The target is an ASCH domain-containing protein from Actinomycetes.

Target sequence: MTQDALEPLSVLPRGEFAFPGPLRDALVTAILNGTKTTTTSLLAEYPHGYKPQEDVGNLEAVLDSHDNVVCVIRTTEVQVCRLADVNDEHALAEGEGYADASEWRAGHEQFWRSPEFVDYIGEIDINDDTQVVCQCFAVDGRYLVKGLEAWDAET

Starting minibinder: MLSREERLRERFDLIERMLRNFFGVSRDLAARIVAEHRDEFAGMIYREVREFVEREYGLPLNPGARLARR

Co-folded model of the target and the binder:
């Protein structure tokens, strides 16, 4: 046993994908079945001056649409790049069934212009030079995936 | 569809949850912050609320916390 103790689930930051509802449910399902290993944010979502690359190694307790933790993920890579430079490998690994980066981009631009997203972060000018944060992650097997019942025991 | 009053209640509930997730504050502290700033928060988007609380309370963000990644 190493000397590094695992943080309890209760103190891990919560990892949220999309907004609660059908989209979040689909993304969480893809994480749990291994088809989603990447995620993308707009750089504008981050606080001014935050360096997204500092997230490498961080753990997050992933929430479903009912605020239950369903797994823990560890960020393994982070790159900040132009929207136009997002490649097919990243797009496919987002686990939403996109055929390539072009389809991925169309879907993401629709999401970023949606009323829910505008209420979150405001209207963002989306163009080829828009800065995005591309993250890779893996489910951290040191944390057991449990049913919803097990995760709510310590409220 | 939700009434205006119900939408406001849901908005403030979401803000409290966001404060707990983004800043690691207690349920009680999150509720007090929202109660103190209801009028201001009603007119803010969630990014503005996050920035307001970080600035006015001097609270560090949890690393990488975000509401809506895809």
């Amino acid at each position: 046993m190493t000397q590094d103790a695992l943080e309890p689930l209760s103190v891990l930051p919560r990892g949220e994908f999309a907004f609660p509802g059908p989209l979040r449910d689909a993304l969480v399902t893809a994480i749990l079945n291994g088809t989603k290993t990447t995620t993308t944010s707009l750089l504008a979502e981050y606080p001014h001056g935050y360096k997204p690359q500092e997230d490498v190694g961080n753990l997050e307790a992933v929430l479903d649409s009912h605020d239950n933790v369903v797994c823990v993920i560890r960020t393994t890579e982070v790159q900040v790049c132009r929207l136009a430079d997002v490649n097919d490998e990243h797009a496919l690994a987002e686990g939403e069934g996109y055929a390539d980066a072009s389809e991925w981009r169309a879907g993401h631009e629709q999401f970023w212009r949606s009323p829910e997203f505008v209420d979150y972060i405001g209207e963002i000018d989306i163009n080829d030079d828009t800065q995005v944060v591309c993250q890779c992650f893996a489910v951290d097997g040191r944390y057991l995936v449990k049913g919803l019942e097990a995760w709510d025991a310590e409220t | 569809m939700l009434s205006r009053e119900e939408r406001l209640r849901e908005r403030f509930d979401l803000i409290e949850r966001m404060l707990r997730n983004f800043f690691g504050v207690s349920r009680d502290l999150a509720a007090r912050i929202v109660a103190e700033h209801r009028d201001e928060f009603a007119g803010m988007i969630y990014r503005e609320v996050r920035e307001f609380v970080e600035r006015e309370y001097g609270l560090p963000l949890n690393p990488g916390a975000r509401l809506a990644r895809r």

Every structure and every effect on binding here is computed rather than measured, reflecting how a structure prediction model builds and judges the interface.

The first variant, I45Y+A68G+R70G, is predicted to bind more weakly than the starting design. The binder's R70 reaches among target L23, H108 and F111 and forms a salt bridge with E96, while its A68 rests against target F19, F117 and Y120. Glycines leave only backbone hydrogen bonds at these tail positions. That probably costs the design, though the tyrosine's effect cannot be separated out.

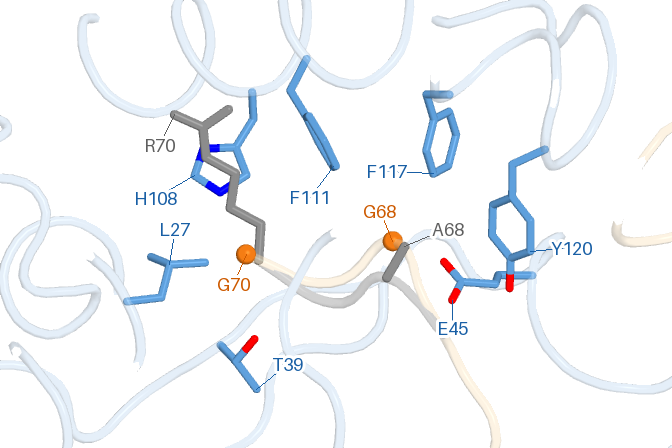
R70G and A68G near target T39, H108, F111 and Y120, with old side chains in gray, new ones in orange and target residues in blue. Here and below, any dashes link polar atoms that lie close in one sampled model; a bond that most other predictions lack is treated as absent in the text.

I45E alone also underperforms the starting design in silico. The binder's loop isoleucine lies against target D119, Y120 and I121, and with glutamate there the model cannot place the binder reliably. A negative charge plausibly suits neither the hydrophobic patch nor its aspartate.

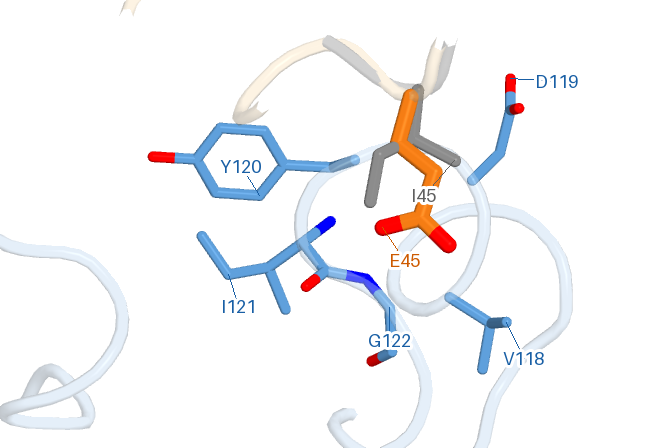
I45E laid onto the earlier design's pose, beside target D119, Y120 and I121.

R17Y+L67H comes out far behind in the prediction. R17, on the binder's first helix, had salt bridges to target E16 and D67, and the binder's L67 leaned on target F19 and Y120. The variant's placement is uncertain, so the lost charge, the more polar tail or both could be responsible.

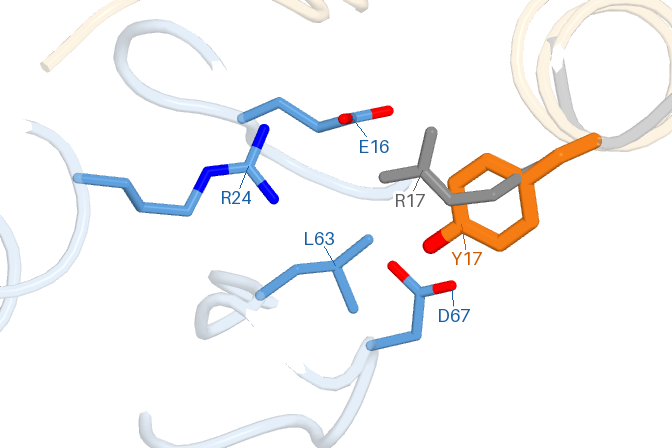
R17Y overlaid on the earlier design's pose, near target E16, R24 and D67.

R47L is predicted to bind more tightly and becomes the best design so far. On the binder's third helix, leucine keeps the backbone hydrogen bond to target Y120 and the contact with I121, giving up arginine's hydrogen bond to the I121 backbone. A compact hydrophobic side chain seems to be worth more here than that bond.

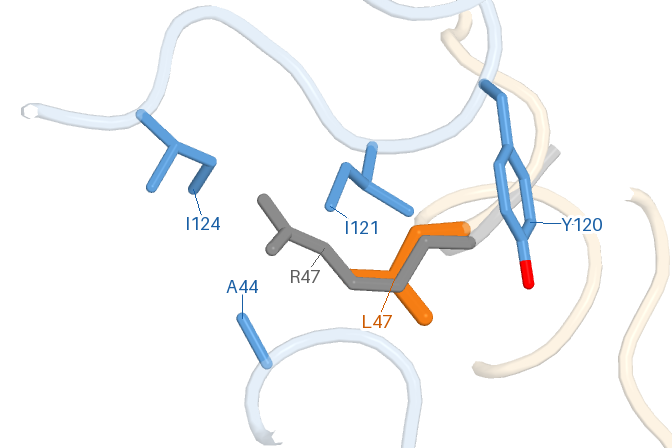
R47L beside target A44, Y120 and I121.

Built on that design, D28P+R50A+L67E is predicted to diminish binding sharply, and no dependable binding position emerges. The edits put a charge where leucine met target F19 and Y120, and remove an arginine that bonded to the backbone of target E45. The binder's D28 had no consistent contact, but proline could disrupt its second helix.

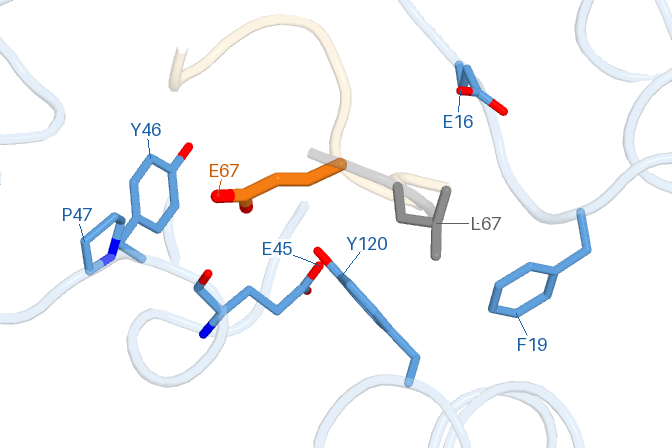
L67E among target E16, F19, E45 and Y120.

A68L is inferior by the score. Leucine still meets target F19 and Y120 but trades F117 for A18, and the neighboring binder residue R69 loses a hydrogen bond to the backbone of target E16. The extra bulk may push the tail out of its seat.

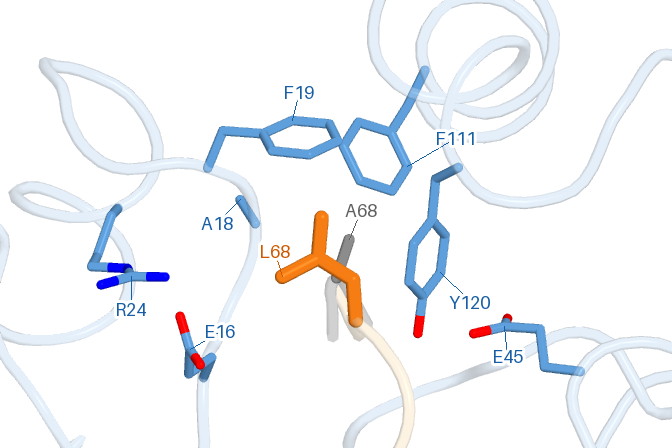
A68L with target E16, A18, F19 and Y120.

R20E leaves predicted binding about the same and is not kept. This first-helix arginine only grazed target D67, and glutamate finds no lasting partner. Even a charge reversal can matter little at the edge of an interface.

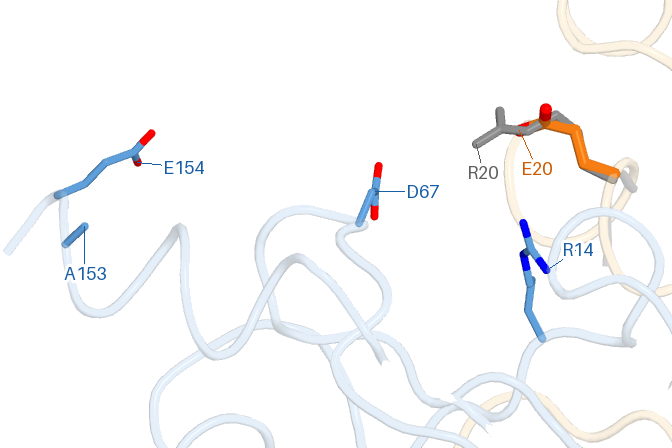
R20E near target R14 and D67.

L14I+L67M outperforms the best design so far by a wide margin in silico, and both edits carry forward. Methionine keeps the tail against target F19 and Y120, and its backbone gains a hydrogen bond to Y120. On the first helix, isoleucine gives up leucine's contact with target F19. Flexible methionine may fit the aromatic rings better, but the edits are not tested separately, and the contacts hardly explain so large a gain.

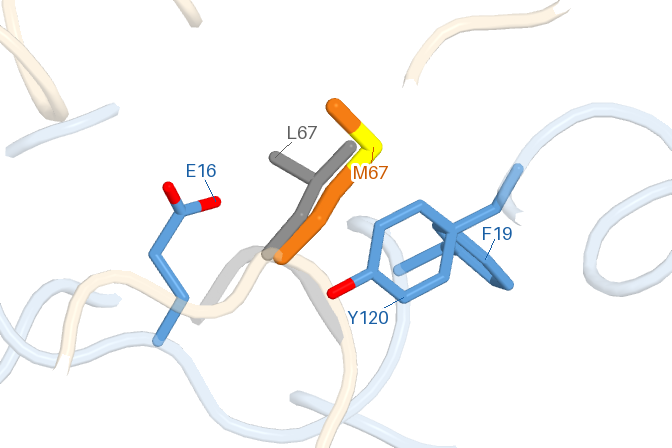
L67M beside target E16, F19 and Y120.

I45T+G64K+R70Q is predicted to boost binding and becomes the best design so far. Where glycine offered only a backbone hydrogen bond to target Y50, the loop lysine bonds to Y50 and the E54 backbone, touches N58 and forms a salt bridge with D55. Glutamine loses the salt bridge to target E96 but stays among L23, H108 and F111 and adds L27. Threonine retains only target I121. The lysine's new contacts may outweigh these losses, though no edit can claim the credit alone.

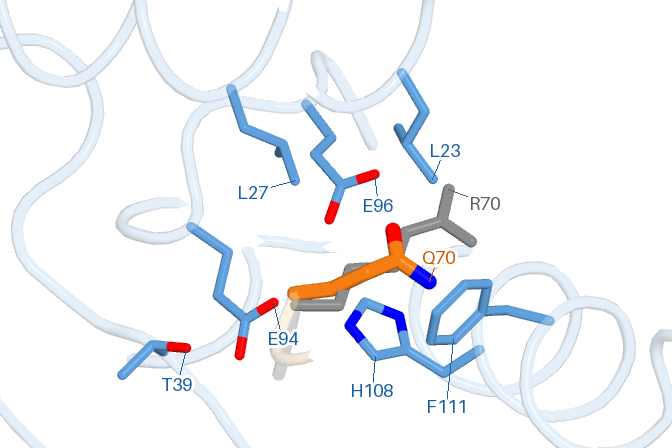
R70Q among target L23, L27, E96, H108 and F111.

F22H+Q70I comes out behind this new design in the prediction. Histidine adds a hydrogen bond from the first helix to target E16, and isoleucine occupies the pocket around the binder's last residue, exchanging target L23 for A18. Meanwhile the binder's A68 loses its backbone pairing with target E16, and its R20 leaves target W151, which may offset the gains.

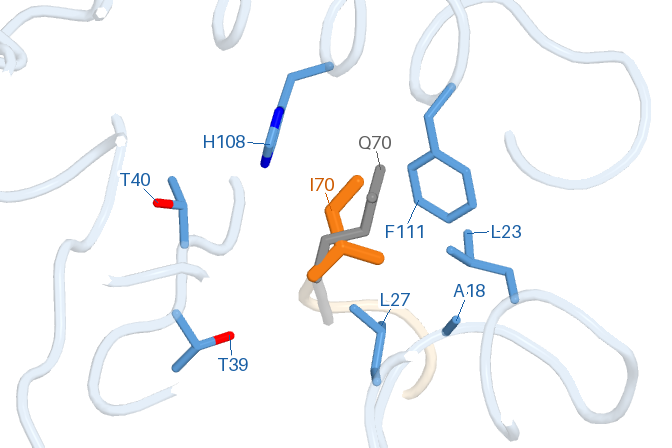
Q70I with target A18, L23, L27, H108 and F111.

With E10R+R17S, the design is predicted to bind more weakly. The new arginine forms a salt bridge with target E116, while serine swaps the bridge to target D67 for a hydrogen bond to E16. Further along the same helix, the binder's R20 and N21 lose contacts too, suggesting that a new charge pair does not make up for loosening this stretch.

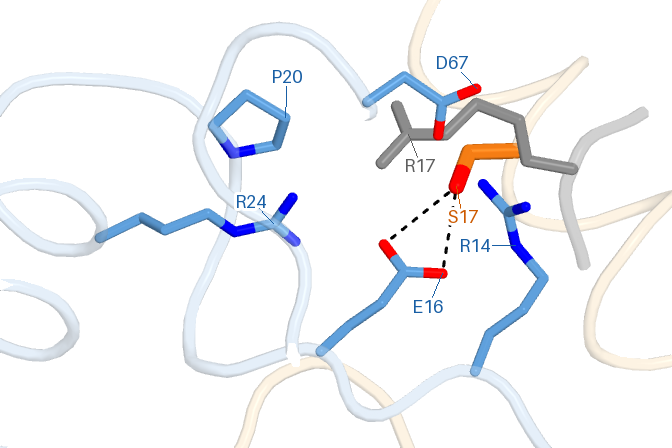
R17S near target R14, E16 and D67.

Y46D+Q70Y underperforms in silico. On the third helix, aspartate preserves the backbone bonds to target D119 and Y120, but loses the ring's contact with D119 and brings a like charge near it. That may be the cost, since the terminal tyrosine adds contacts with target T40, E96 and Y98, though more contacts need not mean a better fit.

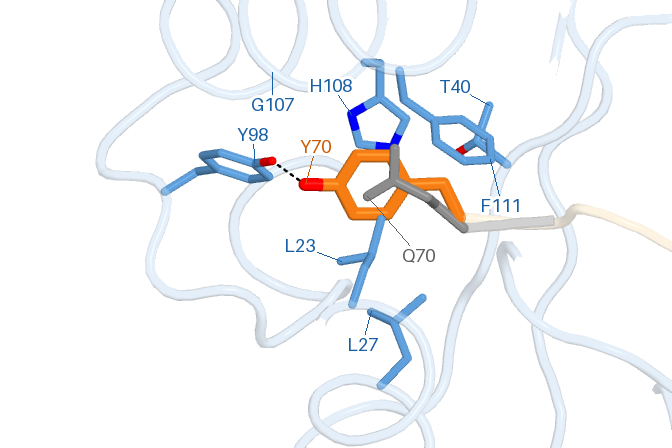
Q70Y among target L23, T40, Y98, H108 and F111.

R11W+T45F+Y46L is inferior by the score. All three edits border target D119: tryptophan replaces the first helix's salt bridge with simple contact, phenylalanine spreads across D119, I121 and G122, and leucine no longer lies against D119. Hydrophobic bulk appears a poor substitute for a charged partner to this aspartate.

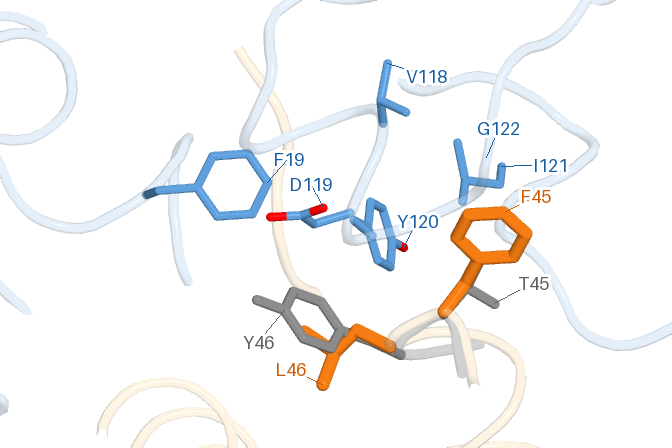
T45F and Y46L beside target D119, Y120, I121 and G122.

A65S comes out about level in the prediction, so alanine stays. This loop position only brushes target P13, and serine adds just a light touch on R14. Its hydroxyl seems to have little to do.

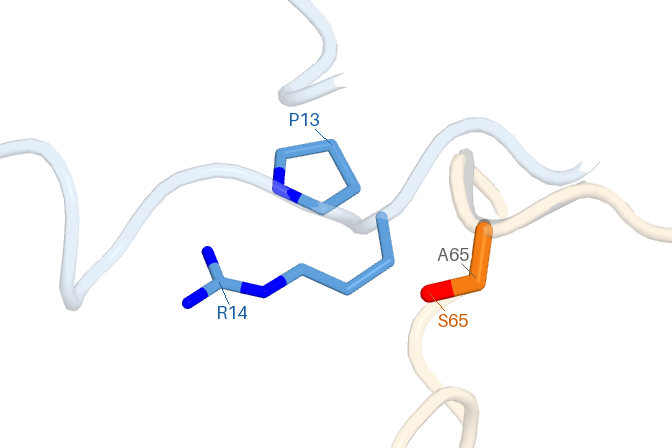
A65S next to target P13 and R14.

R11H+K64Y+A68I is predicted to bind much more weakly. Salt bridges to target D119 and D55 disappear, although tyrosine finds new hydrogen bonds to target N58, E60 and T75. Isoleucine keeps the aromatic contacts, but the binder's backbone at positions 66 and 68 no longer pairs with target E16. Crowding, as suspected with A68L, may compound the lost charges.

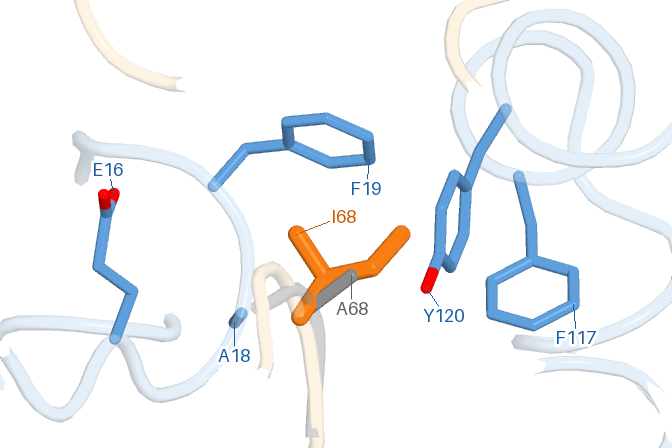
A68I among target E16, A18, F19, F117 and Y120.

R17S+A65S+Q70I falls far behind in the prediction. The salt bridges to target D67 and D119 are lost, and the last residue again leaves target L23. Since A65S was neutral alone, suspicion falls on the other two edits, each already seen in a variant that scored worse.

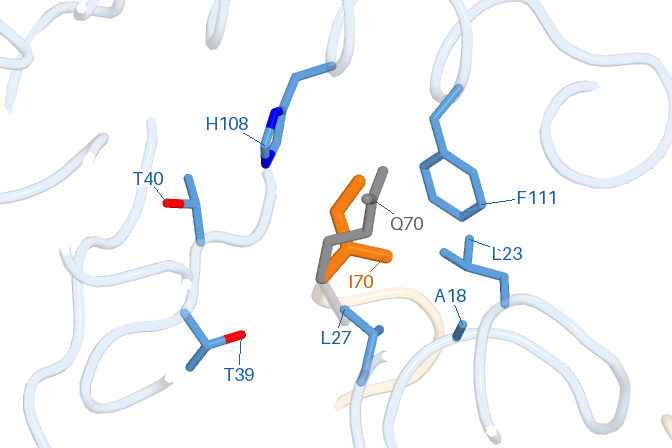
Q70I surrounded by target A18, L27, T40, H108 and F111.

L47F+N62D is predicted to diminish binding greatly. Phenylalanine keeps the backbone bond to target Y120 and adds contact with target E45 and Y120, while the binder's loop position 62 merely skims target P13 either way. The contacts do not explain the drop.

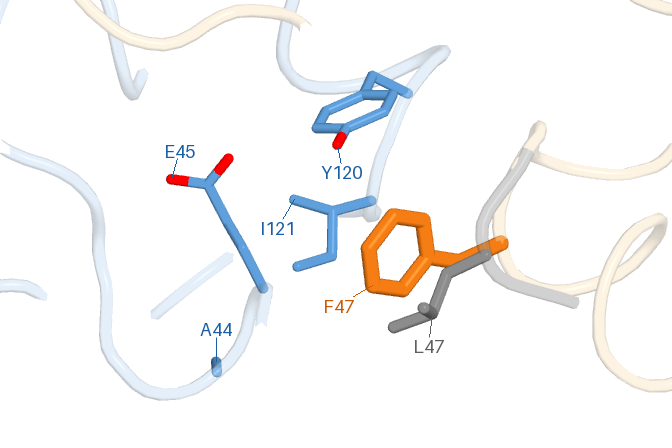
L47F beside target A44, E45, Y120 and I121.

The overall best design carries L14I+I45T+R47L+G64K+L67M+R70Q. It has a confidently modelled interface and is predicted to bind far more tightly than the start.

Final sequence: MLSREERLRERFDIIERMLRNFFGVSRDLAARIVAEHRDEFAGMTYLEVREFVEREYGLPLNPKARMARQ

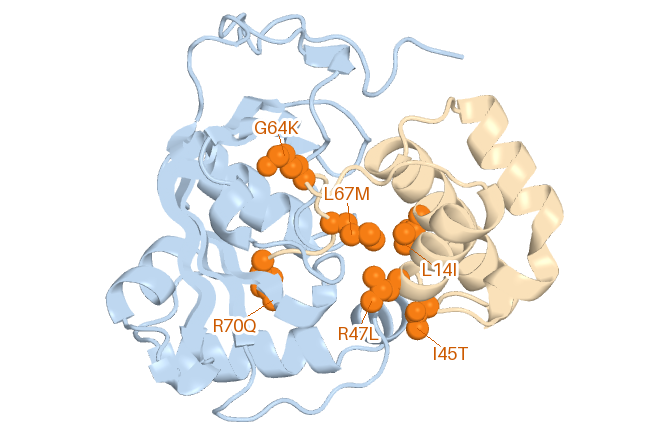
The whole final complex, with the target in pale blue, the binder in pale orange and side chains that differ from the start as orange spheres.

For this target, the predictions favor a binder whose tail pairs its backbone with target E16 and A18. Along that tail they prefer lysine at 64 to meet target D55, methionine at 67 against target Y120, a small alanine at 68 beside the aromatic rings, and glutamine at 70 among target L23, L27, H108 and F111. The preferences at 64, 67 and 70 rest on combined edits and are less certain.

On the binder's helices, the predictions favor tyrosine at 46 and leucine at 47 along target D119 to I121, with arginines at 11 and 17 facing target D119 and D67. They argue against bulk at binder position 68 and glutamate at 45. More tentatively, they also disfavor polar or charged side chains at 67, phenylalanine at 47, and giving up the salt bridges of those two arginines.